# Minibinder substitutions against a DUF5678 domain-containing protein

The target is a DUF5678 domain-containing protein.

Target sequence: MNKMKGISMDVQENLLELEDMDRWYTEHFDELVDKYPGKTIAVVNEKIVAIEETEKMAYQIAQQFHPDSTPLVVYIPINEELECLL

Starting binder sequence: SKEKMLKYYEKTLKELEEEYKEKGGEDVEVAIIIVKIIIKVLKTPDEELKEAIKESRKEFWEIMDQISPDVGQGVDEYSSQAFTIFIILEKRQ

Backbone model:
Amino acid sequence: MNKMKGISMDVQENLLELEDMDRWYTEHFDELVDKYPGKTIAVVNEKIVAIEETEKMAYQIAQQFHPDSTPLVVYIPINEELECLL
Amino acid sequence: SKEKMLKYYEKTLKELEEEYKEKGGEDVEVAIIIVKIIIKVLKTPDEELKEAIKESRKEFWEIMDQISPDVGQGVDEYSSQAFTIFIILEKRQ
């Protein structure tokens, strides 16, 4: 499997976008845990565009309003789940 | 605890591997990869953890960039779990 050998200009651009979304989530994680515990959010262009109960619902709403963008879809843990990691 | 989470994901991995053998599916295959990344990070000693997470984030993003949106949606649950684990473990550093 040589899928990762030939990185094109399109792949580099996508990786930078993914890194920016990762950075945004990391920077806002504490705020998200405070505001939306137990919810799933979808983020497009550093804006929350959906707050739902499941990843599927959040993705569907984000796709409906932003069909040309790939949203960041993440479930925000509740305190009990965070304690499991600690 | 890391020990409880490791037990959980090792059980999940076994279930996914059985599902893959029975039914196949690209989403199941990618889920297996994501769960393996999670397990690797959970097994990493604290002094090596920062670099291991950095490598795991890159590996994860490269996989997600190469799969179709439909497959990406199918594994969102595991992707979300991986992100949360990376952030929590990094904060403990």
């Amino acid at each position: 499997m040589n899928k990762m050998k030939g990185i094109s200009m399109d792949v580099q651009e996508n990786l930078l976008e993914l890194e920016d979304m990762d950075r945004w989530y990391t920077e806002h994680f504490d705020e998200l845990v405070d505001k939306y515990p137990g919810k799933t959010i979808a983020v497009v262009n550093e804006k929350i565009v959906a707050i739902e109960e499941t990843e599927k619902m959040a993705y569907q709403i984000a796709q409906q309003f932003h069909p040309d963008s790939t949203p960041l879809v993440v479930y925000i843990p509740i305190n009990e789940e965070l304690e499991c990691l600690l | 605890s890391k020990e409880k989470m490791l037990k959980y994901y090792e059980k999940t991995l076994k279930e996914l591997e059985e599902e893959y053998k029975e039914k196949g599916g690209e989403d199941v295959e990618v889920a297996i990869i994501i769960v393996k990344i999670i397990i690797k990070v959970l097994k990493t000693p604290d002094e090596e953890l920062k670099e291991a997470i950095k490598e795991s984030r890159k590996e994860f993003w490269e996989i997600m960039d190469q799969i179709s949106p439909d497959v990406g949606q199918g594994v969102d649950e595991y992707s979300s779990q991986a992100f949360t684990i990376f952030i929590i473990l990094e904060k403990r550093q």

All structures and outcomes are computed rather than measured, with each effect judged by comparing predicted interfaces.

Step 1. Under I87→L, the binder's interface with the target is predicted to weaken. I87, on binder helix 4, rests against target Y25, T26 and F29, and the leucine variant cannot be placed reliably on the target. Leucine is the same size and also hydrophobic, so this largely aromatic patch seems sensitive to where the side chain branches. The starting sequence remains the working design.

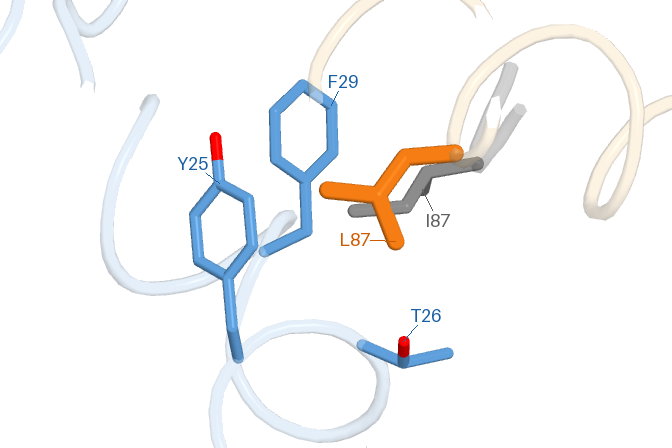
I87→L beside target Y25, T26 and F29, with the old side chain in gray, the new one in orange and target residues in blue. Dashes in these pictures mark polar contacts in a single prediction; only those that persist from model to model count as bonds in the text.

Step 2. K91→R is expected to leave the binder holding the target just as tightly. Both residues reach from helix 4 to form a salt bridge with target D30, which suggests that the positive charge matters more than the group carrying it. K91 stays.

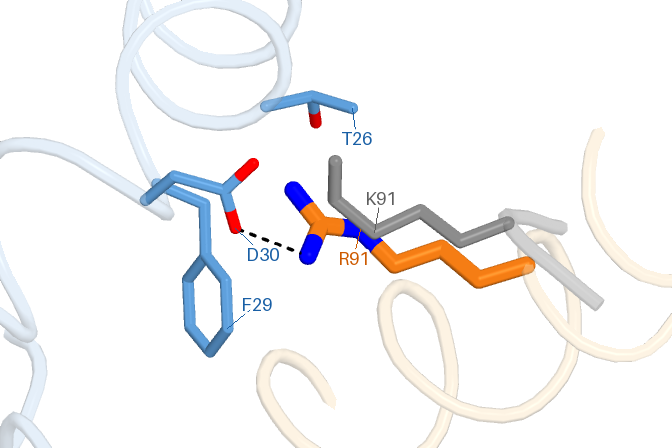
K91→R with target T26, F29 and D30.

Step 3. The binder carrying E62→K matches the working design in predicted binding. E62, on helix 3, only grazes target L15, and lysine finds no lasting partner. So little contact may explain why reversing the charge is tolerated. E62 is retained.

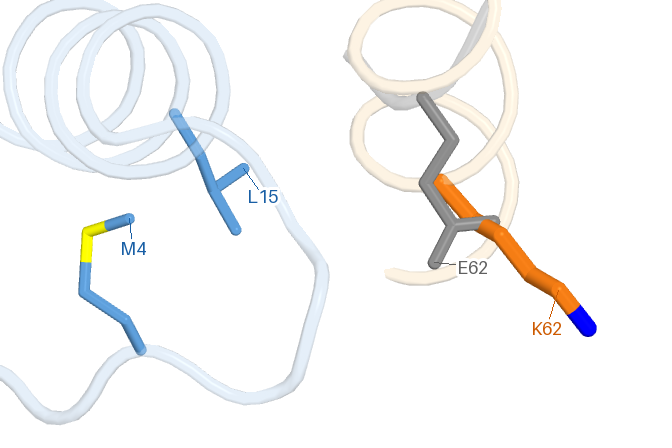
E62→K with target M4 and L15.

Step 4. The R57→K variant is dropped, as it is predicted to bind worse. R57, on helix 3, forms a salt bridge with target D22, and with lysine the binding mode becomes uncertain. The charge is preserved, so the site may depend on arginine's longer reach or its flat guanidinium group, which can donate several hydrogen bonds.

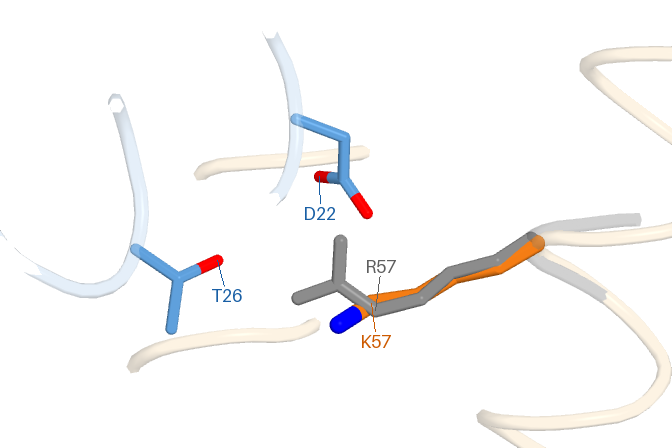
R57→K near target D22 and T26.

Step 5. Under Q73→E, the modelled interface becomes neither stronger nor weaker. This helix 4 position lies against target Y59 before and after. Glutamate has nearly the shape of glutamine, and the contact appears indifferent to the added charge. Q73 stays.

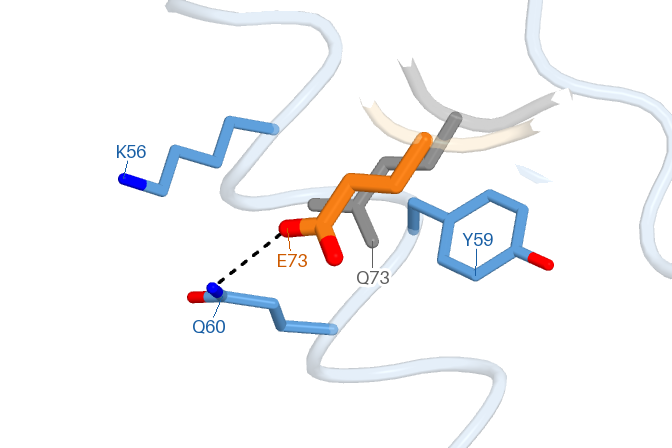
Q73→E with target K56, Y59 and Q60.

Step 6. Together, S1→F and Q73→L are expected to leave the binder less tightly bound. In the working design, the backbone of N-terminal S1 hydrogen-bonds to that of target C84, while Q73 meets target Y59. The variant, with both polar side chains made hydrophobic, yields no dependable complex. Neither substitution can be blamed alone, and neither is kept.

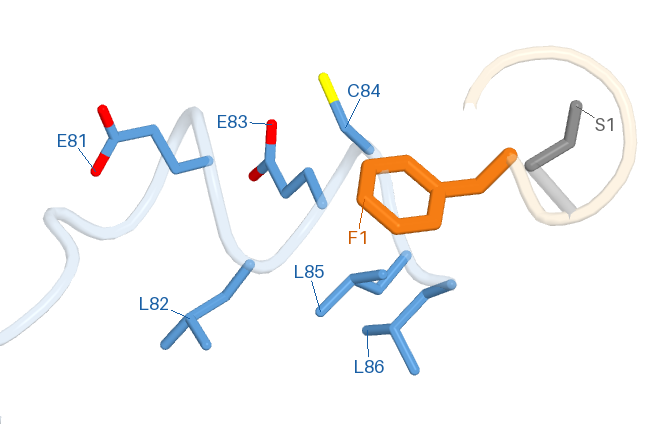
S1→F laid onto the earlier design's pose, beside target E81 through L86.

Step 7. The binder carrying T84→S falls behind the working design in predicted binding. T84, on helix 4, sits against target P77, and the serine variant has no well-defined placement. Serine keeps the hydroxyl but lacks the methyl group, which plausibly supplies useful packing against the proline ring. T84 stays.

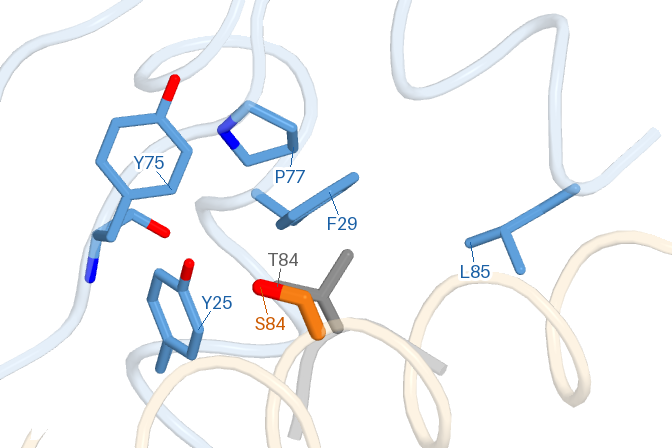
T84→S among target Y25, F29, Y75, P77 and L85.

Step 8. The variant with E77→D and F83→V brings no predicted gain or loss. On helix 4, E77 only brushes target E55, and D77 sets a like charge close to it. F83 contacts target Y25, L72 and V74, whereas the smaller valine reaches only Y25. The full aromatic ring seems dispensable in this pairing, although the two effects cannot be separated. Neither substitution is carried forward.

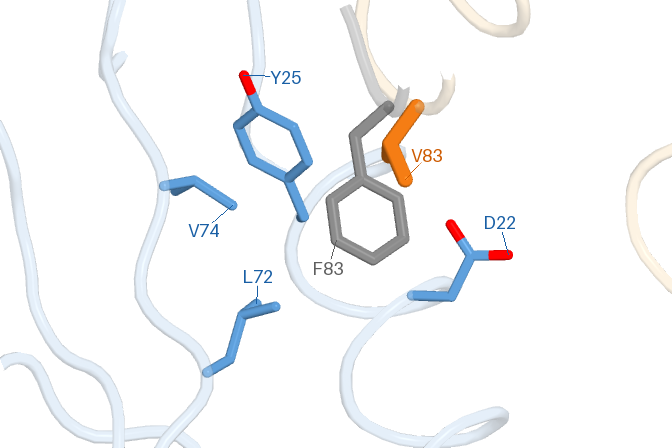
F83→V with target D22, Y25, L72 and V74.

Step 9. Under I85→P, the interface is predicted to become weaker. Binder I85 makes no consistent contact with the target, yet the variant loses a reliable binding mode. The cause is probably indirect: proline lacks a backbone hydrogen-bond donor and could distort helix 4, which carries the nearby interface residues T84, I87 and I88. I85 is retained.

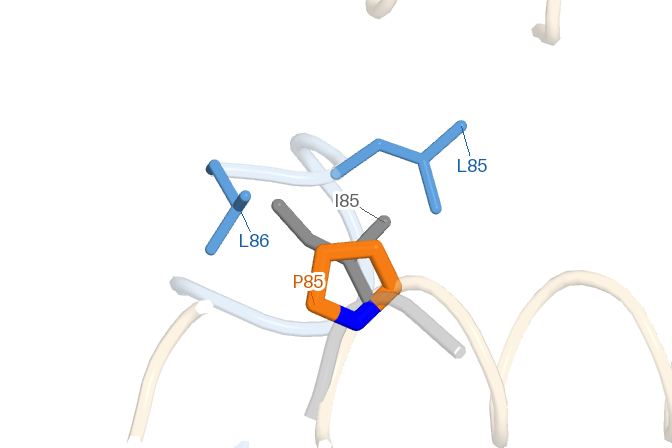
I85→P with target L85 and L86.

Step 10. R92→S is expected to leave binding about as tight as before. R92, on helix 4, hydrogen-bonds to the backbone of target L85 and leans on target L86, while the short serine maintains neither interaction. These contacts at the target's C-terminus apparently contribute little. The working design keeps R92.

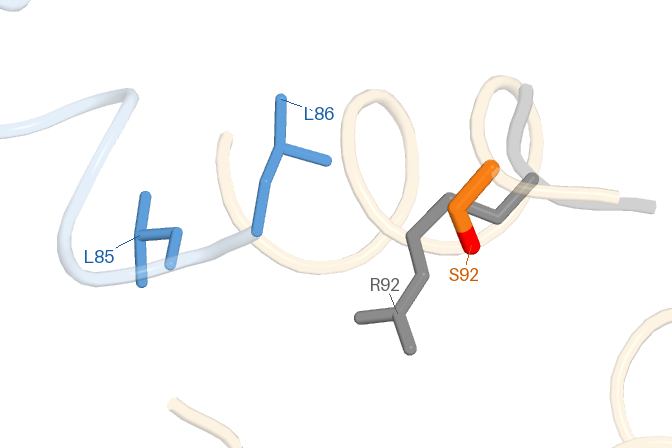
R92→S beside target L85 and L86.

Step 11. The binder carrying R57→P is predicted to underperform the working design. Proline cannot form the salt bridge to target D22, and no convincing complex emerges. The lost charge pairing, a disturbed helix 3 or both could be responsible. R57 stays.

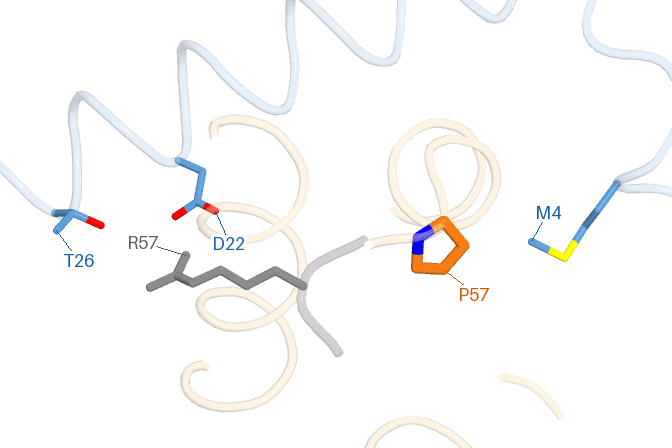
R57→P laid onto the earlier design's pose, with target M4, D22 and T26.

Step 12. The variant with M5→Y and I85→W is dropped for weaker predicted binding. M5, on helix 1, touches target L85, while binder I85 on helix 4 has no regular target partner. With both replaced, the binder's position is uncertain. The bulky rings might disturb packing at the interface or within the binder, but their separate effects are unknown.

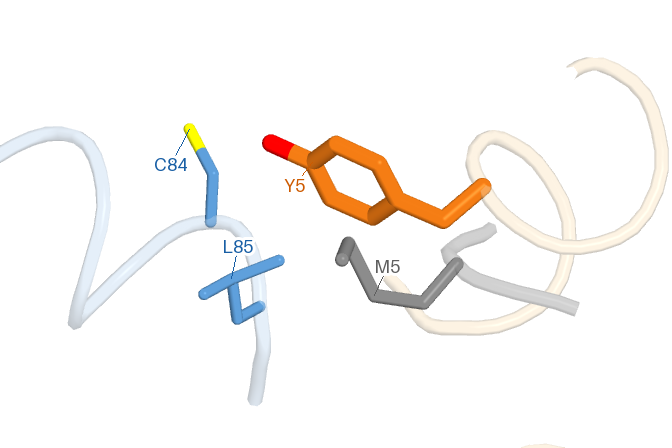
M5→Y near target C84 and L85.

Step 13. Under Q73→I, the predicted interface strength stays level. The contacts do rearrange: I73 leaves target Y59 to lie against target L72 and form a backbone-to-backbone hydrogen bond with V73 in the same target strand. Binder V75 takes up the Y59 contact, and binder D76 loses touch with target E55. These gains and losses may cancel, and Q73 is retained.

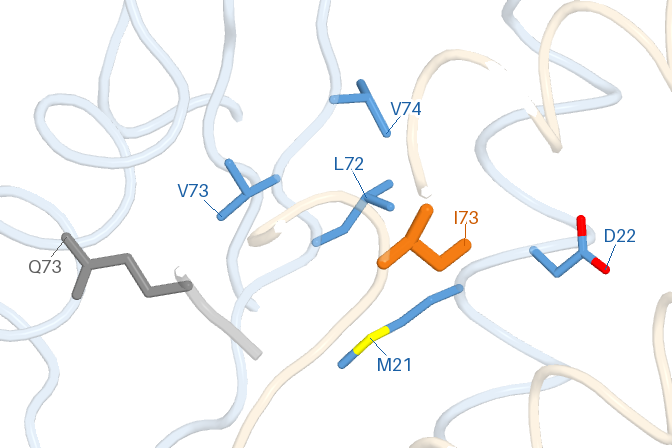
Q73→I with the old binder laid onto the new pose, near target L72, V73 and V74.

Step 14. R57→Y is expected to leave the binder holding the target less tightly. Tyrosine offers no positive charge to target D22, and the variant cannot be positioned with confidence. Taken with lysine and proline, this suggests that the site favors both the charge and the geometry of arginine. R57 stays.

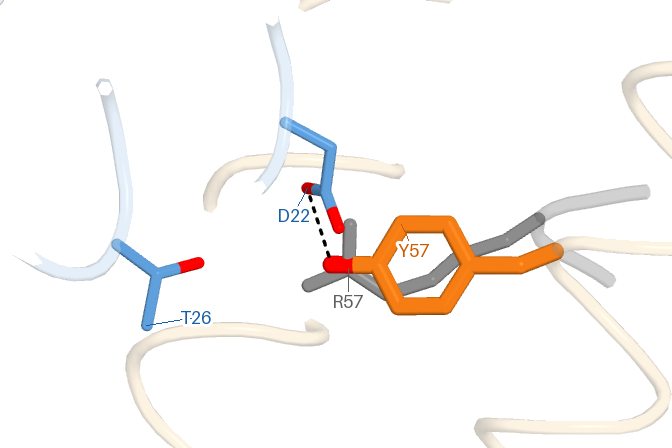
R57→Y beside target D22 and T26.

Step 15. The binder carrying W61→F and Q73→V equals the working design in predicted binding. W61, on helix 3, covers target L18 and D22 and hydrogen-bonds to D22. Phenylalanine loses that bond but contacts target L18, E19 and D22, while valine still meets target Y59. The binder shifts, bringing its K91 against target F29 and parting its D76 from target E55. Binder D65 and S80 also lose their hydrogen bonds to target N14 and the Y75 backbone, respectively. The tryptophan's hydrogen bond seems inessential in this combination, but neither substitution is kept.

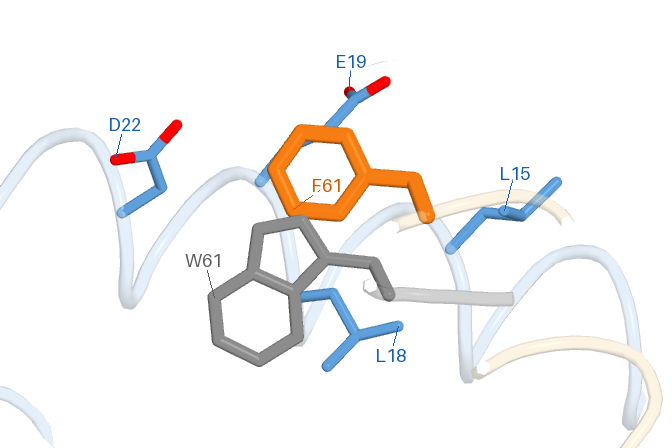
W61→F with target L15, L18, E19 and D22.

Step 16. The W61→V variant is predicted to bind worse and is dropped. Where tryptophan spans target L18 and D22, valine gives no trustworthy arrangement. It may be too short to reach that target helix, and its branching next to the backbone is less favorable within binder helix 3.

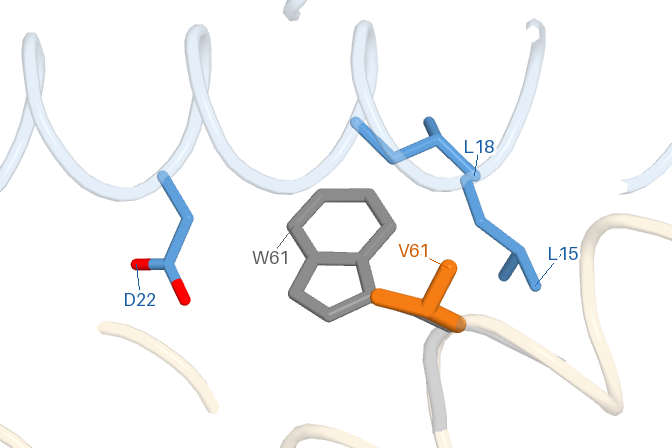
W61→V laid onto the earlier design's pose, with target L15, L18 and D22.

Step 17. Under D65→A, the interface is predicted to become much stronger. D65, on helix 3, hydrogen-bonds to target N14 and touches target L15. Alanine nestles against both and hydrogen-bonds to N14 through its backbone. Binder M64 now reaches target L18, and binder Q66 reaches target V11. A likely reason is that a small, helix-favoring residue lets the helices fit together without burying a charge beside a leucine. A65 enters the working design.

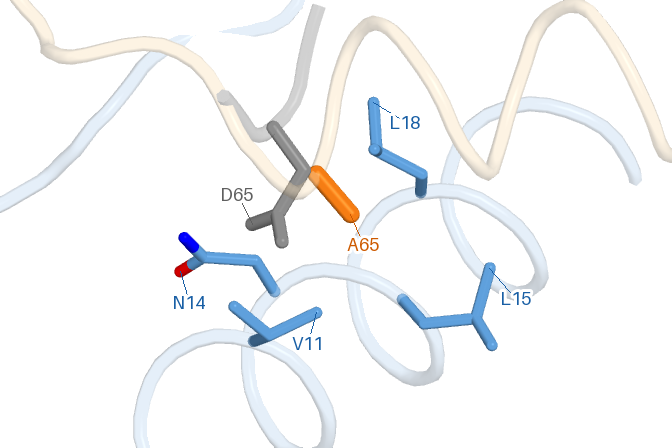
D65→A among target V11, N14, L15 and L18.

Step 18. W61→L is expected to leave the binder far more tightly bound. With A65 in place, W61 contacts target L18, E19 and D22 and hydrogen-bonds to D22. Leucine keeps only the packing against E19 and D22, so the contacts alone do not explain the gain. It may fit between the helices more easily than an aromatic ring while reaching farther than valine, although the phenylalanine and valine variants both lack A65. L61 is carried forward.

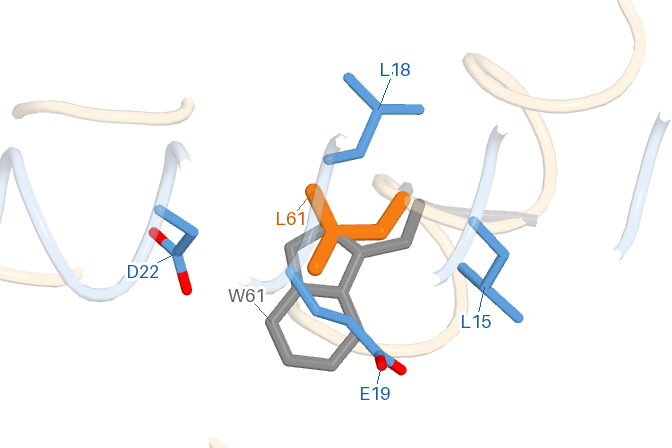
W61→L beside target L15, L18, E19 and D22.

Step 19. The binder carrying G72→I and D76→L outperforms the working design in predicted binding. On helix 4, G72 has no stable target contact, and isoleucine only skims target Y59 and T70. L76 keeps the aspartate's contacts with target E55 and V73 and adds Y59. Elsewhere, binder L61 gains target L18, binder S80 trades target V74 for E55, and binder E77 brings a like charge near E55. Replacing an acid with a hydrophobic side chain plausibly eases repulsion from E55 and improves packing, but neither substitution is tested alone. Both are kept.

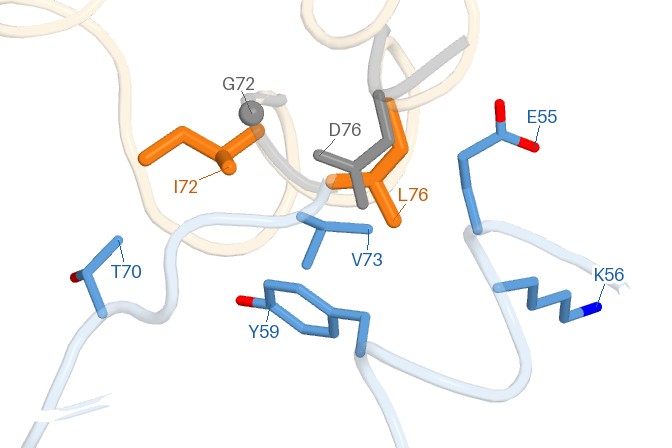
G72→I and D76→L with target E55, Y59, T70 and V73.

The best design overall combines W61→L, D65→A, G72→I and D76→L. Its interface is modelled with confidence, and its predicted binding is far better than that of the starting binder.

Final binder sequence: SKEKMLKYYEKTLKELEEEYKEKGGEDVEVAIIIVKIIIKVLKTPDEELKEAIKESRKEFLEIMAQISPDVIQGVLEYSSQAFTIFIILEKRQ

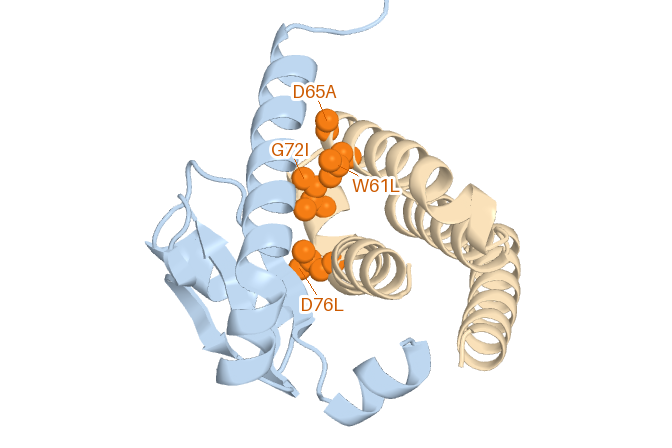
The whole final complex, with the target in pale blue, the binder in pale orange and side chains that differ from the start as orange spheres.

For this target, the predictions favor a binder whose helix 3 fits closely along the target helix from V11 to T26. That means arginine at binder position 57 to pair with target D22, leucine at 61 against target L18, E19 and D22, and a small, uncharged alanine at 65 against target N14 and L15. The choices at 61 and 65 bring the largest predicted gains.

On helix 4, the predictions favor threonine at 84 against target P77 and isoleucine at 87 against target Y25, T26 and F29. They also favor leucine at 76, facing target E55, Y59 and V73, together with isoleucine at 72. Binder M5 and I88 provide hydrophobic contacts around target L85, and either lysine or arginine at 91 can pair with target D30. Binder positions 62, 73 and 92 tolerate the single substitutions tried, without gaining from them.

The predictions argue against an aspartate at binder position 65, valine at 61, proline within helices 3 and 4, and even the conservative R57→K, T84→S and I87→L. They also disfavor S1→F with Q73→L, and M5→Y with I85→W, though that evidence applies only to the pairs.